# A minibinder against a nuclear transport factor 2 family protein

The target was a nuclear transport factor 2 family protein from Massilia.

Target sequence: MKGLTSIAALIAAKFLAAQFLAAPPVAAQPVRAATPAVRPPTESAVAAGSETHAAFLALERQRASAILRRDIPALRALMDRHYYHVDSRGRARSKAELLSALERDDFRYRVYDIESAEVRLLDRGSAAVVTGTFRTQQASGEAKPFRGRYVRVWTHQPDGWKTTFNQSTEIRPAQAGCPCD

Starting binder: DLLDESDLDGKSNEERIELIKKQFKGIIEKAPEEDKEGAAKQSDFNLNLLKDGEYENVMFEAILLIIKNAVQSQ

Co-folded model of the target and the binder:
């Protein structure tokens, strides 16, 4: 049943599957009170206006360009020190683990396209959740194109916007087109 | 019947976590049998992010969107 190499890669493309042993980055997470306490109501997300939407779409495309160019310093500069990354296969990585994997791996993207961005601002505009669709294809001649949805968190820090969290979900091709399926 | 942020307004963090837990329970119940264990572990991971994070408000919003993405990808 478990050809873990191939099946785990496909199952891990669903964010709901196979995130065994993933540890959140722990080095500087603040400790919260363990007891349940009533907190003030969460500030509601505010949909961004057109100028803010364009700015975050540009940030997302800047990140995608750094990945395409394998520009590790540029990518590092966009990431919070406690950045946490969950890919579409459910594999969780810290900032250091993700950057190391990109440096070691021999794969390259031929396509990394941010198709859309919807921006929700929180914390008086100092935090944002960006969601949308994206499309990738590795440069390998046999690589299939991939399309997914992303959720990425950004915070405004003294030296600019930094992403703190990513989780993506694969959009599978329609298993279609037989009515009896 | 996806949650949105208005469903969380005025609720304590404990109440919000319970609503989100219900959503993940529904996702797990609808998942194919071979995927249920993985879906349960993913649910536990995301719920634990909510308990201890300094960024609780933004992580609630992110997790609502993650749930939406999971349902739409089914």
């Amino acid at each position: 049943m478990k050809g873990l190499t191939s099946i785990a890669a496909l199952i891990a493309a669903k964010f709901l599957a196979a995130q065994f042993l993933a540890a959140p980055p722990v080095a500087a997470q603040p400790v919260r009170a363990a007891t349940p306490a009533v907190r003030p109501p969460t500030e509601s997300a505010v949909a961004a206006g057109s100028e803010t939407h364009a700015a975050f779409l540009a940030l997302e495309r800047q990140r995608a360009s750094a990945i395409l160019r394998r520009d590790i310093p540029a990518l590092r500069a966009l990431m919070d020190r406690h950045y946490y990354h969950v890919d579409s296969r459910g594999r969780a990585r810290s900032k250091a683990e993700l950057l190391s994997a990109l440096e070691r791996d021999d794969f390259r993207y031929r396509v990394y396209d941010i198709e859309s961005a919807e921006v929700r601002l929180l914390d008086r505009g100092s935090a944002a959740v960006v969601t949308g669709t994206f499309r990738t294809q590795q440069a390998s001649g046999e690589a299939k194109p991939f399309r997914g949805r992303y959720v990425r968190v950004w915070t405004h820090q003294p030296d600019g916007w930094k992403t703190t969290f990513n989780q993506s979900t694969e959009i599978r091709p329609a298993q279609a087109g037989c009515p009896c399926d | 019947d996806l949650l949105d942020e208005s469903d969380l307004d005025g609720k304590s963090n404990e109440e919000r976590i319970e609503l989100i837990k219900k959503q993940f329970k529904g996702i797990i119940e609808k998942a194919p049998e071979e995927d249920k264990e993985g879906a349960a572990k993913q649910s536990d991971f995301n719920l634990n992010l909510l308990k201890d994070g300094e960024y609780e408000n933004v992580m609630f919003e992110a997790i609502l969107l993650i749930i939406k993405n999971a349902v739409q990808s089914q």

All structures and binding effects here were predicted by a model, and experiments might show otherwise.

## Helices 2 and 3 at the target's sheet

The first variant combined N46→F and V58→L. Binder N46, in helix 2, had grazed target Q167, while V58, in helix 3, rested on target A127, V129 and V153. The pair was predicted to be very harmful relative to the reference, meaning the best design so far, here the starting binder. No reliable binding mode emerged; perhaps one or both larger side chains crowded the sheet.

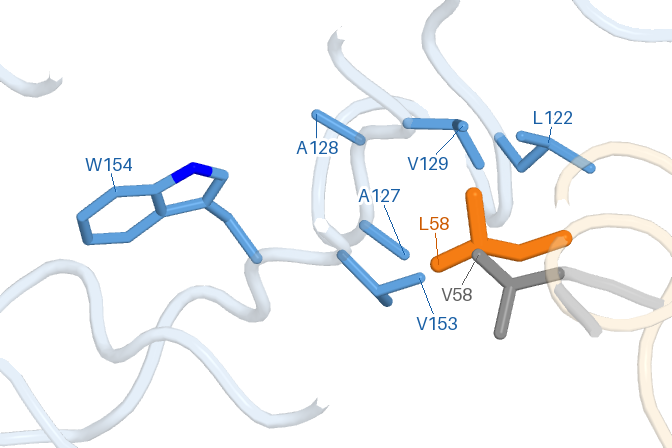
V58→L overlaid on the earlier pose, with the old side chain gray, the new one orange, and target residues including A127, V129 and V153 blue. In every panel, a dashed line is a polar contact in that particular model; a bond that most other predictions lack is treated as absent in the text.

E56→Q changed a binder loop residue with no lasting contact, and L65→F a helix 3 residue lying against target V129 and T131. This variant was predicted to bind much more weakly. It could not be placed with confidence, possibly because a rigid ring was too bulky at position 65.

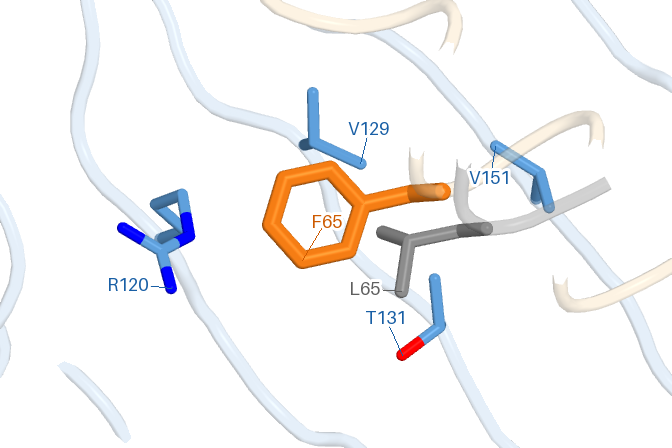
L65→F with target R120, V129, T131 and V151.

Next came E34→Y in helix 2 and N57→Q in helix 3, whose original residues brushed target M1 and L122, respectively. Together they were predicted to be strongly deleterious. The complex became uncertain, which such faint contacts did not explain.

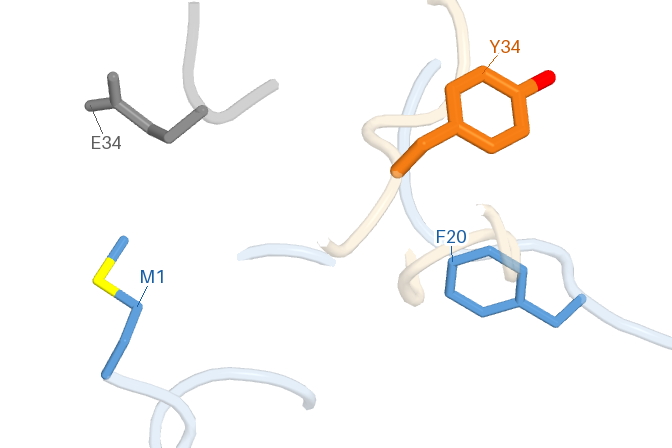
E34→Y overlaid on the earlier pose, with target M1 and F20.

A39→D and K41→I altered two helix 2 residues without steady partners on the target. Predicted binding was far worse, with no dependable pose. Both mutations made the binder more negative and may have unsettled the helix.

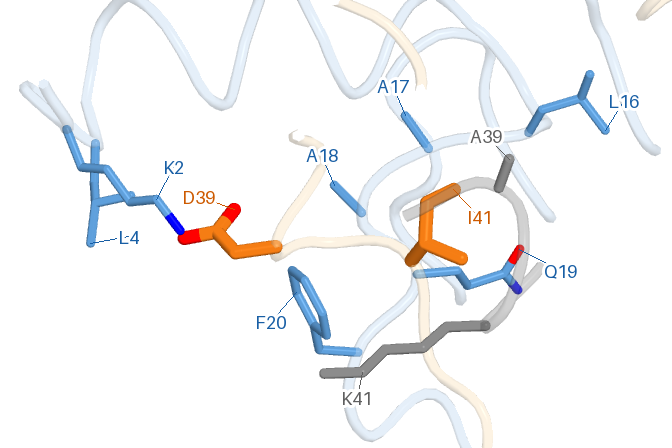
K41→I and A39→D overlaid on the earlier pose, with target K2, L4 and L16 through F20.

In helix 3, A62→P was paired with A70→S. A62 had lightly touched target V129, V151 and V153, and A70 made no persistent contact. The mutations were predicted to be severely damaging, leaving no convincing complex. Proline lacks the amide hydrogen needed for helical hydrogen bonding and plausibly distorted the helix.

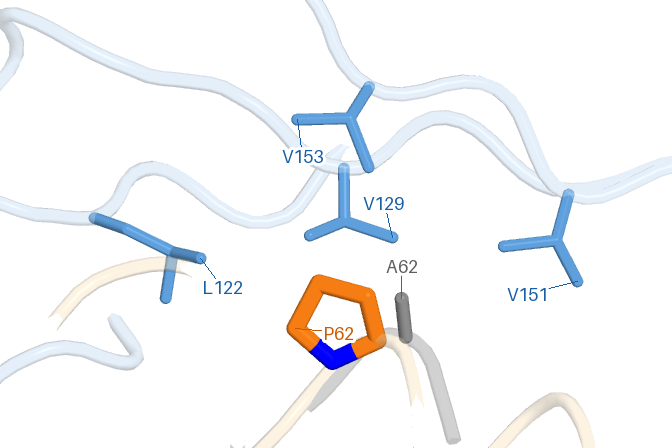
A62→P with target L122, V129, V151 and V153.

K41→F, at a position with no stable contact, accompanied N69→T, where the helix 3 asparagine had leaned on target R149 and T169. The model predicted much weaker binding and found no trustworthy arrangement. Threonine, branched close to the backbone, may have lacked asparagine's reach.

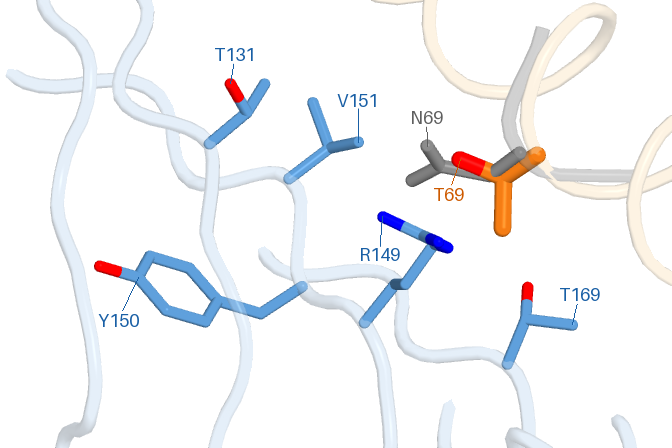
N69→T with target residues including R149 and T169.

K41→F was then combined with F45→W, replacing a helix 2 ring seated on target Y84 and V86. This variant was predicted to bind worse. The binder shifted, W45 kept only Y84, and F41 found no steady partner. The larger indole probably fitted this patch less well, although its effect was not isolated.

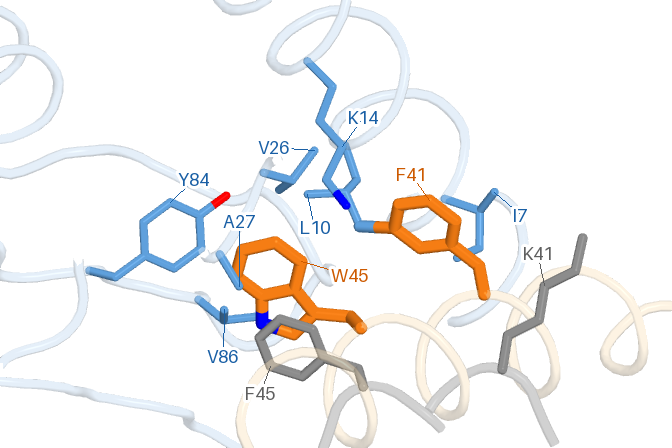
F45→W and K41→F with target residues including Y84 and V86.

D52→S removed a helix 2 charge that made no regular contact, while I66→V shortened a helix 3 side chain lying on target V151, F165 and Q167. The combination was predicted to be highly beneficial, and both mutations entered the reference. The binder adopted a different pose, with V66 against V151 and Q167 and S52 still unengaged. The smaller residue may have let the helices settle more favorably, but the lost charge could also have contributed.

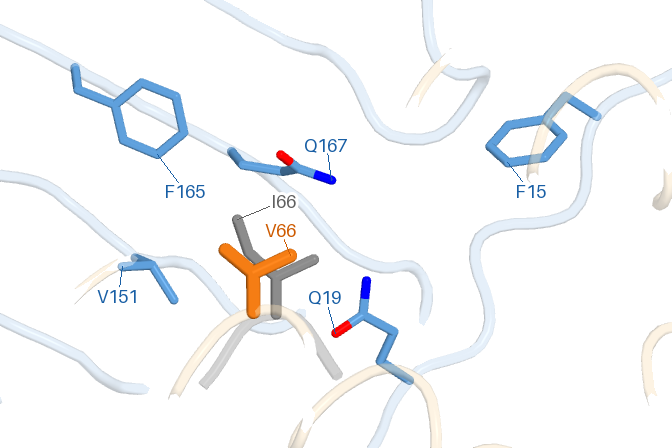
I66→V with target residues including V151, F165 and Q167.

## Polar edges and the nonpolar strand surface

D35→E and G38→P lay early in helix 2, where D35 formed a salt bridge with target R172 and G38 skimmed target R89 and G90. Against the new reference, they were predicted to be very harmful. No credible pose remained. Since glutamate preserved the charge, a helix disrupted by proline seemed the likelier cause.

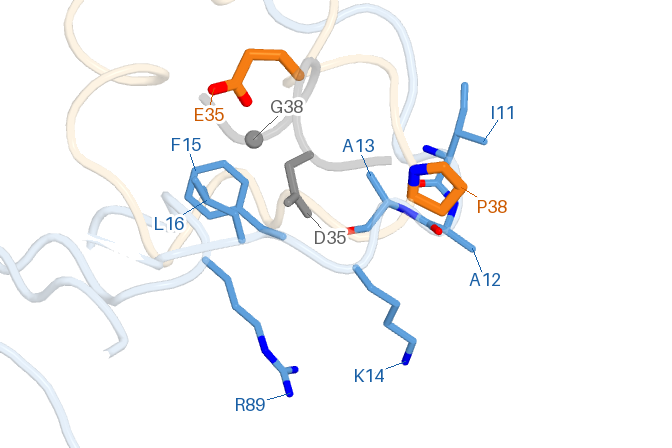
D35→E and G38→P overlaid on the earlier pose, with target I11 through L16 and R89.

E56→R reversed a negative loop charge near target D123, and L65→D replaced a leucine covering target V129, T131 and V151. The variant was predicted to bind far worse, and its placement was unresolved. Burying a carboxylate against this largely nonpolar patch would be costly, perhaps outweighing any relief of repulsion.

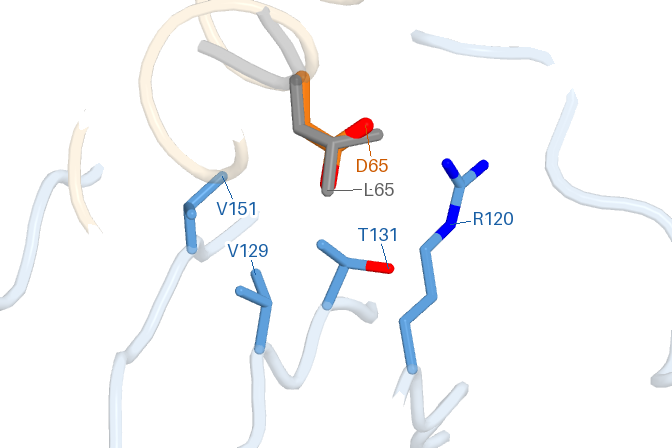
L65→D overlaid on the earlier pose, with target R120, V129, T131 and V151.

E56→H changed the same glutamate near target D123, alongside V58→L at the valine touching target A127 and V153. These were predicted to be strongly deleterious. H56 held no contact, and L58 retained both partners, but the binder moved and its E61 lost packing against target R120 and V129. Both variants containing L58 had now fared badly, suggesting limited room there.

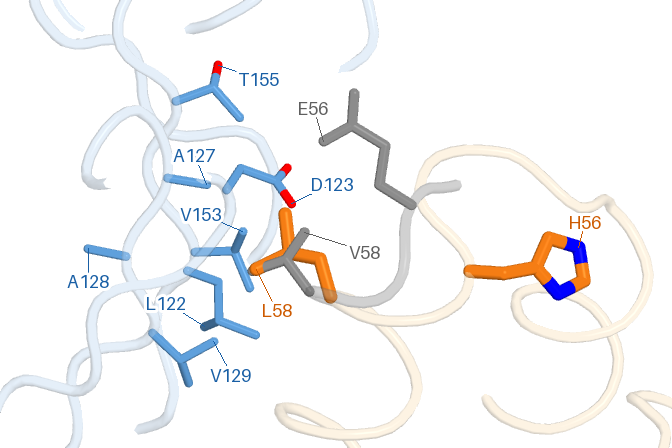
V58→L and E56→H with target residues including D123, A127 and V153.

Q42→A and V66→R affected both helices. Binder Q42 had hydrogen-bonded to target Q167 and the D87 backbone while resting against G90 and Q167; V66 contacted target V151 and Q167. Much weaker binding was predicted, without a well-defined complex. Alanine's side chain could not supply those hydrogen bonds, and arginine probably brought excess bulk and charge.

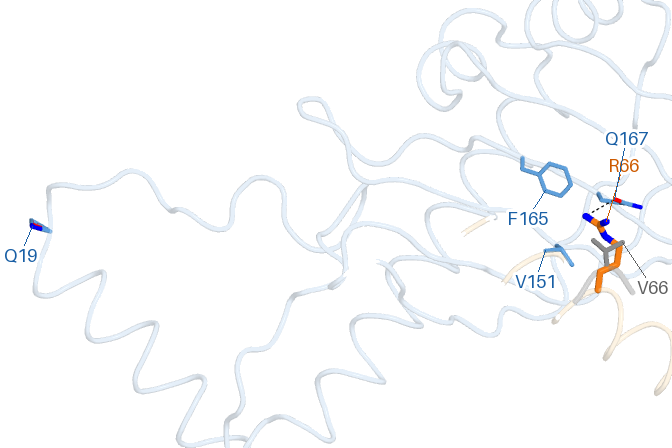
V66→R with target Q19, V151, F165 and Q167.

E61→Q neutralized a helix 3 residue that lay across target R120, L122 and V129 and formed a salt bridge with R120; A70→G changed one without steady contacts. The pair was predicted to be very damaging. In a shifted pose, Q61 only grazed those partners and G70 brushed target T169. Binder S73 gained a hydrogen bond to the target E170 backbone, but L65 left target V151. The lost salt bridge or a helix loosened by glycine could account for the decline.

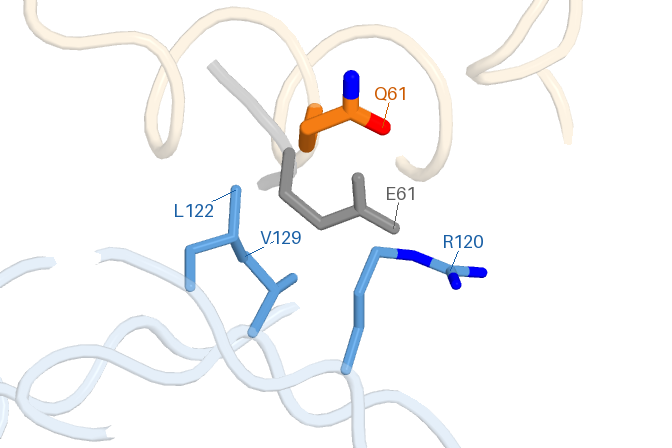
E61→Q with target R120, L122 and V129.

## Along helix 3 and across to helix 2

V66→L enlarged the residue on target V151 and Q167, while K68→R altered a helix 3 lysine with no lasting partner. Binding was predicted to be far worse. The binder moved, L66 kept only Q167, and R68 stayed unengaged. Binder Q72 gained packing on target R149 and S73 bonded to the target E170 backbone, but L65 also lost target V151. Leucine at position 66 may have pushed the helix off that valine.

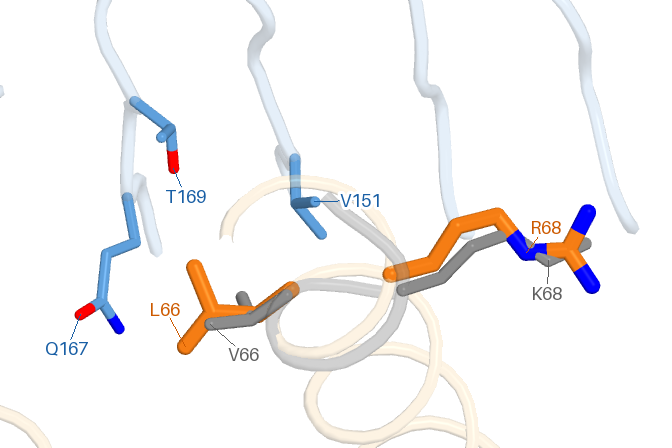
V66→L and K68→R with target V151, Q167 and T169, the old binder overlaid on the new pose.

Q42→D replaced the glutamine bonded to target D87 and Q167, and S73→R a helix 3 serine just reaching target T169. This variant was predicted to bind much more weakly. After a shift, D42 merely brushed target Y84. R73 lay on T169 and formed a salt bridge with target E170, though near the like-charged R172. Binder V66 gained target F165, while E61 lost packing on target R120. The new contacts apparently could not replace the glutamine's hydrogen bonds.

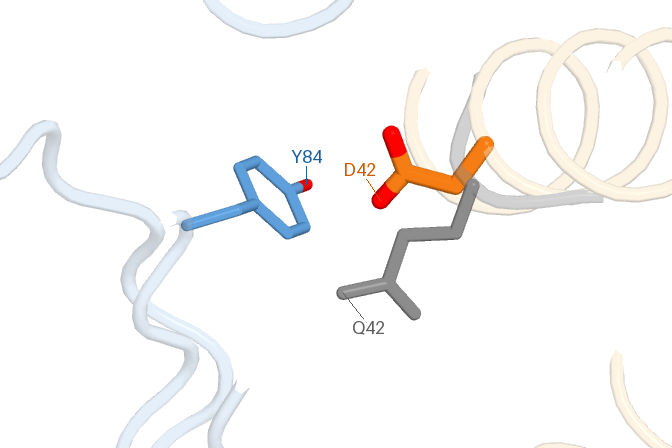
Q42→D with target Y84, the old binder overlaid on the new pose.

L49→M changed a helix 2 leucine on target Y84 and F165, and L65→A trimmed the one on target V129, T131 and V151. The mutations were predicted to be advantageous, and both were carried into the reference. M49 retained F165 and A65 retained V151. As the pose adjusted, binder E34 gained a salt bridge with target R172, and Q42 a hydrogen bond to the target S168 backbone. Less bulk at 65, a more flexible chain at 49, or both may have permitted these polar contacts.

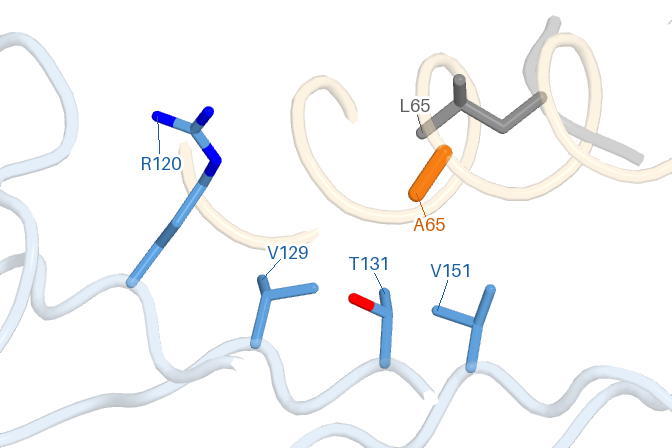
L65→A with target R120, V129, T131 and V151.

G38→H added a side chain where the binder had skimmed target R89 and G90, while E54→T altered a loop residue without stable contacts. The pair was predicted to be harmful. H38 lay against R89 and hydrogen-bonded to its backbone; T54 remained free. The binder shifted, bringing V58 onto target L122 and N69 onto target T169. However, binder E34, K41 and Q42 lost their respective contacts with target R172, G90 and S168, suggesting that histidine displaced helix 2.

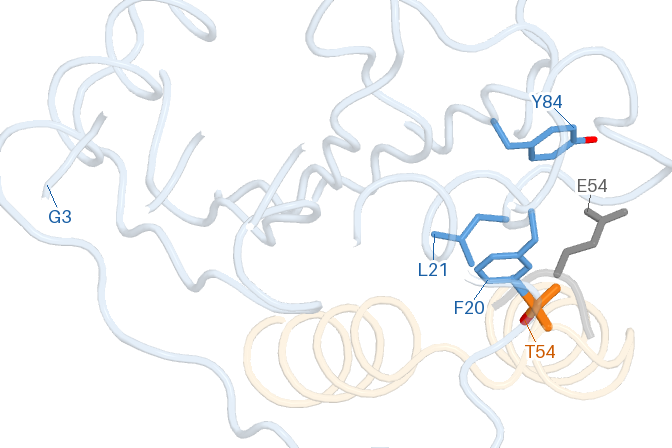
E54→T with target G3, F20, L21 and Y84.

K11→F changed a binder loop residue with no consistent contact, and E61→R reversed the charge of a residue now resting on target L122. Far weaker binding was predicted. F11 found no partner, and a shift brought binder V58 onto L122. R61 kept L122 but sat close to target R120, making charge repulsion a likely contributor.

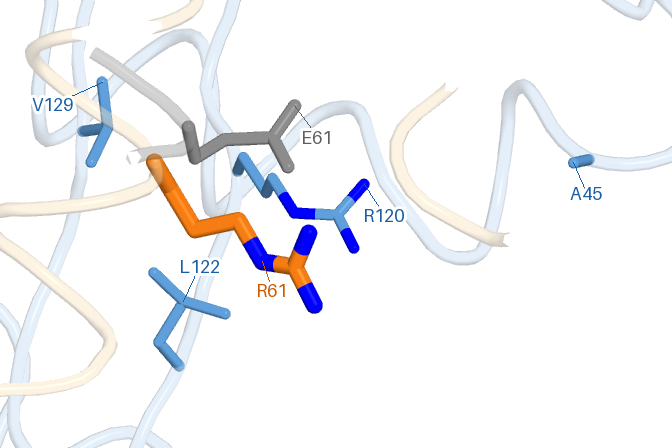
E61→R with target A45, R120, L122 and V129.

## The interface as a whole

The best design carried L49→M, D52→S, L65→A and I66→V. It was predicted to bind much more tightly than the starting binder, through a confidently modelled interface.

Final binder: DLLDESDLDGKSNEERIELIKKQFKGIIEKAPEEDKEGAAKQSDFNLNMLKSGEYENVMFEAILAVIKNAVQSQ

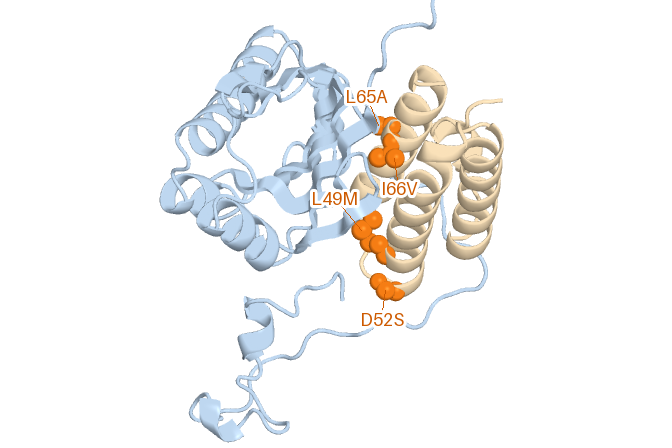
The final complex, with the target pale blue, the binder pale orange and the side chains that differ from the start as orange spheres.

The predictions favored compact nonpolar side chains along binder helix 3: V58 on target A127 and V153, A62 on target V129, and A65 and V66 on target V151. Larger hydrophobic residues belonged beside them, with binder F45 on target Y84, V86 and A92, and M49 and M59 on target F165.

Among polar contacts, they favored glutamine at binder position 42, reaching target Q167 and the D87 and S168 backbones, with binder N46 also bonding to Q167. Acidic binder residues E34 and D35 complemented target R172, and glutamate remained preferable at position 61, although its salt bridge with target R120 was absent from the best design. Binder N69 and Q72 engaged target R149, and S73 the target E170 backbone.

The predictions disfavored proline in either contacting helix, extra bulk at binder positions 38, 45, 58, 65 and 66, charge at 65 or 66, a positive residue at 61, and hydrophobic replacements for K41. Because every variant carried two mutations, each of these preferences remained an inference from paired changes.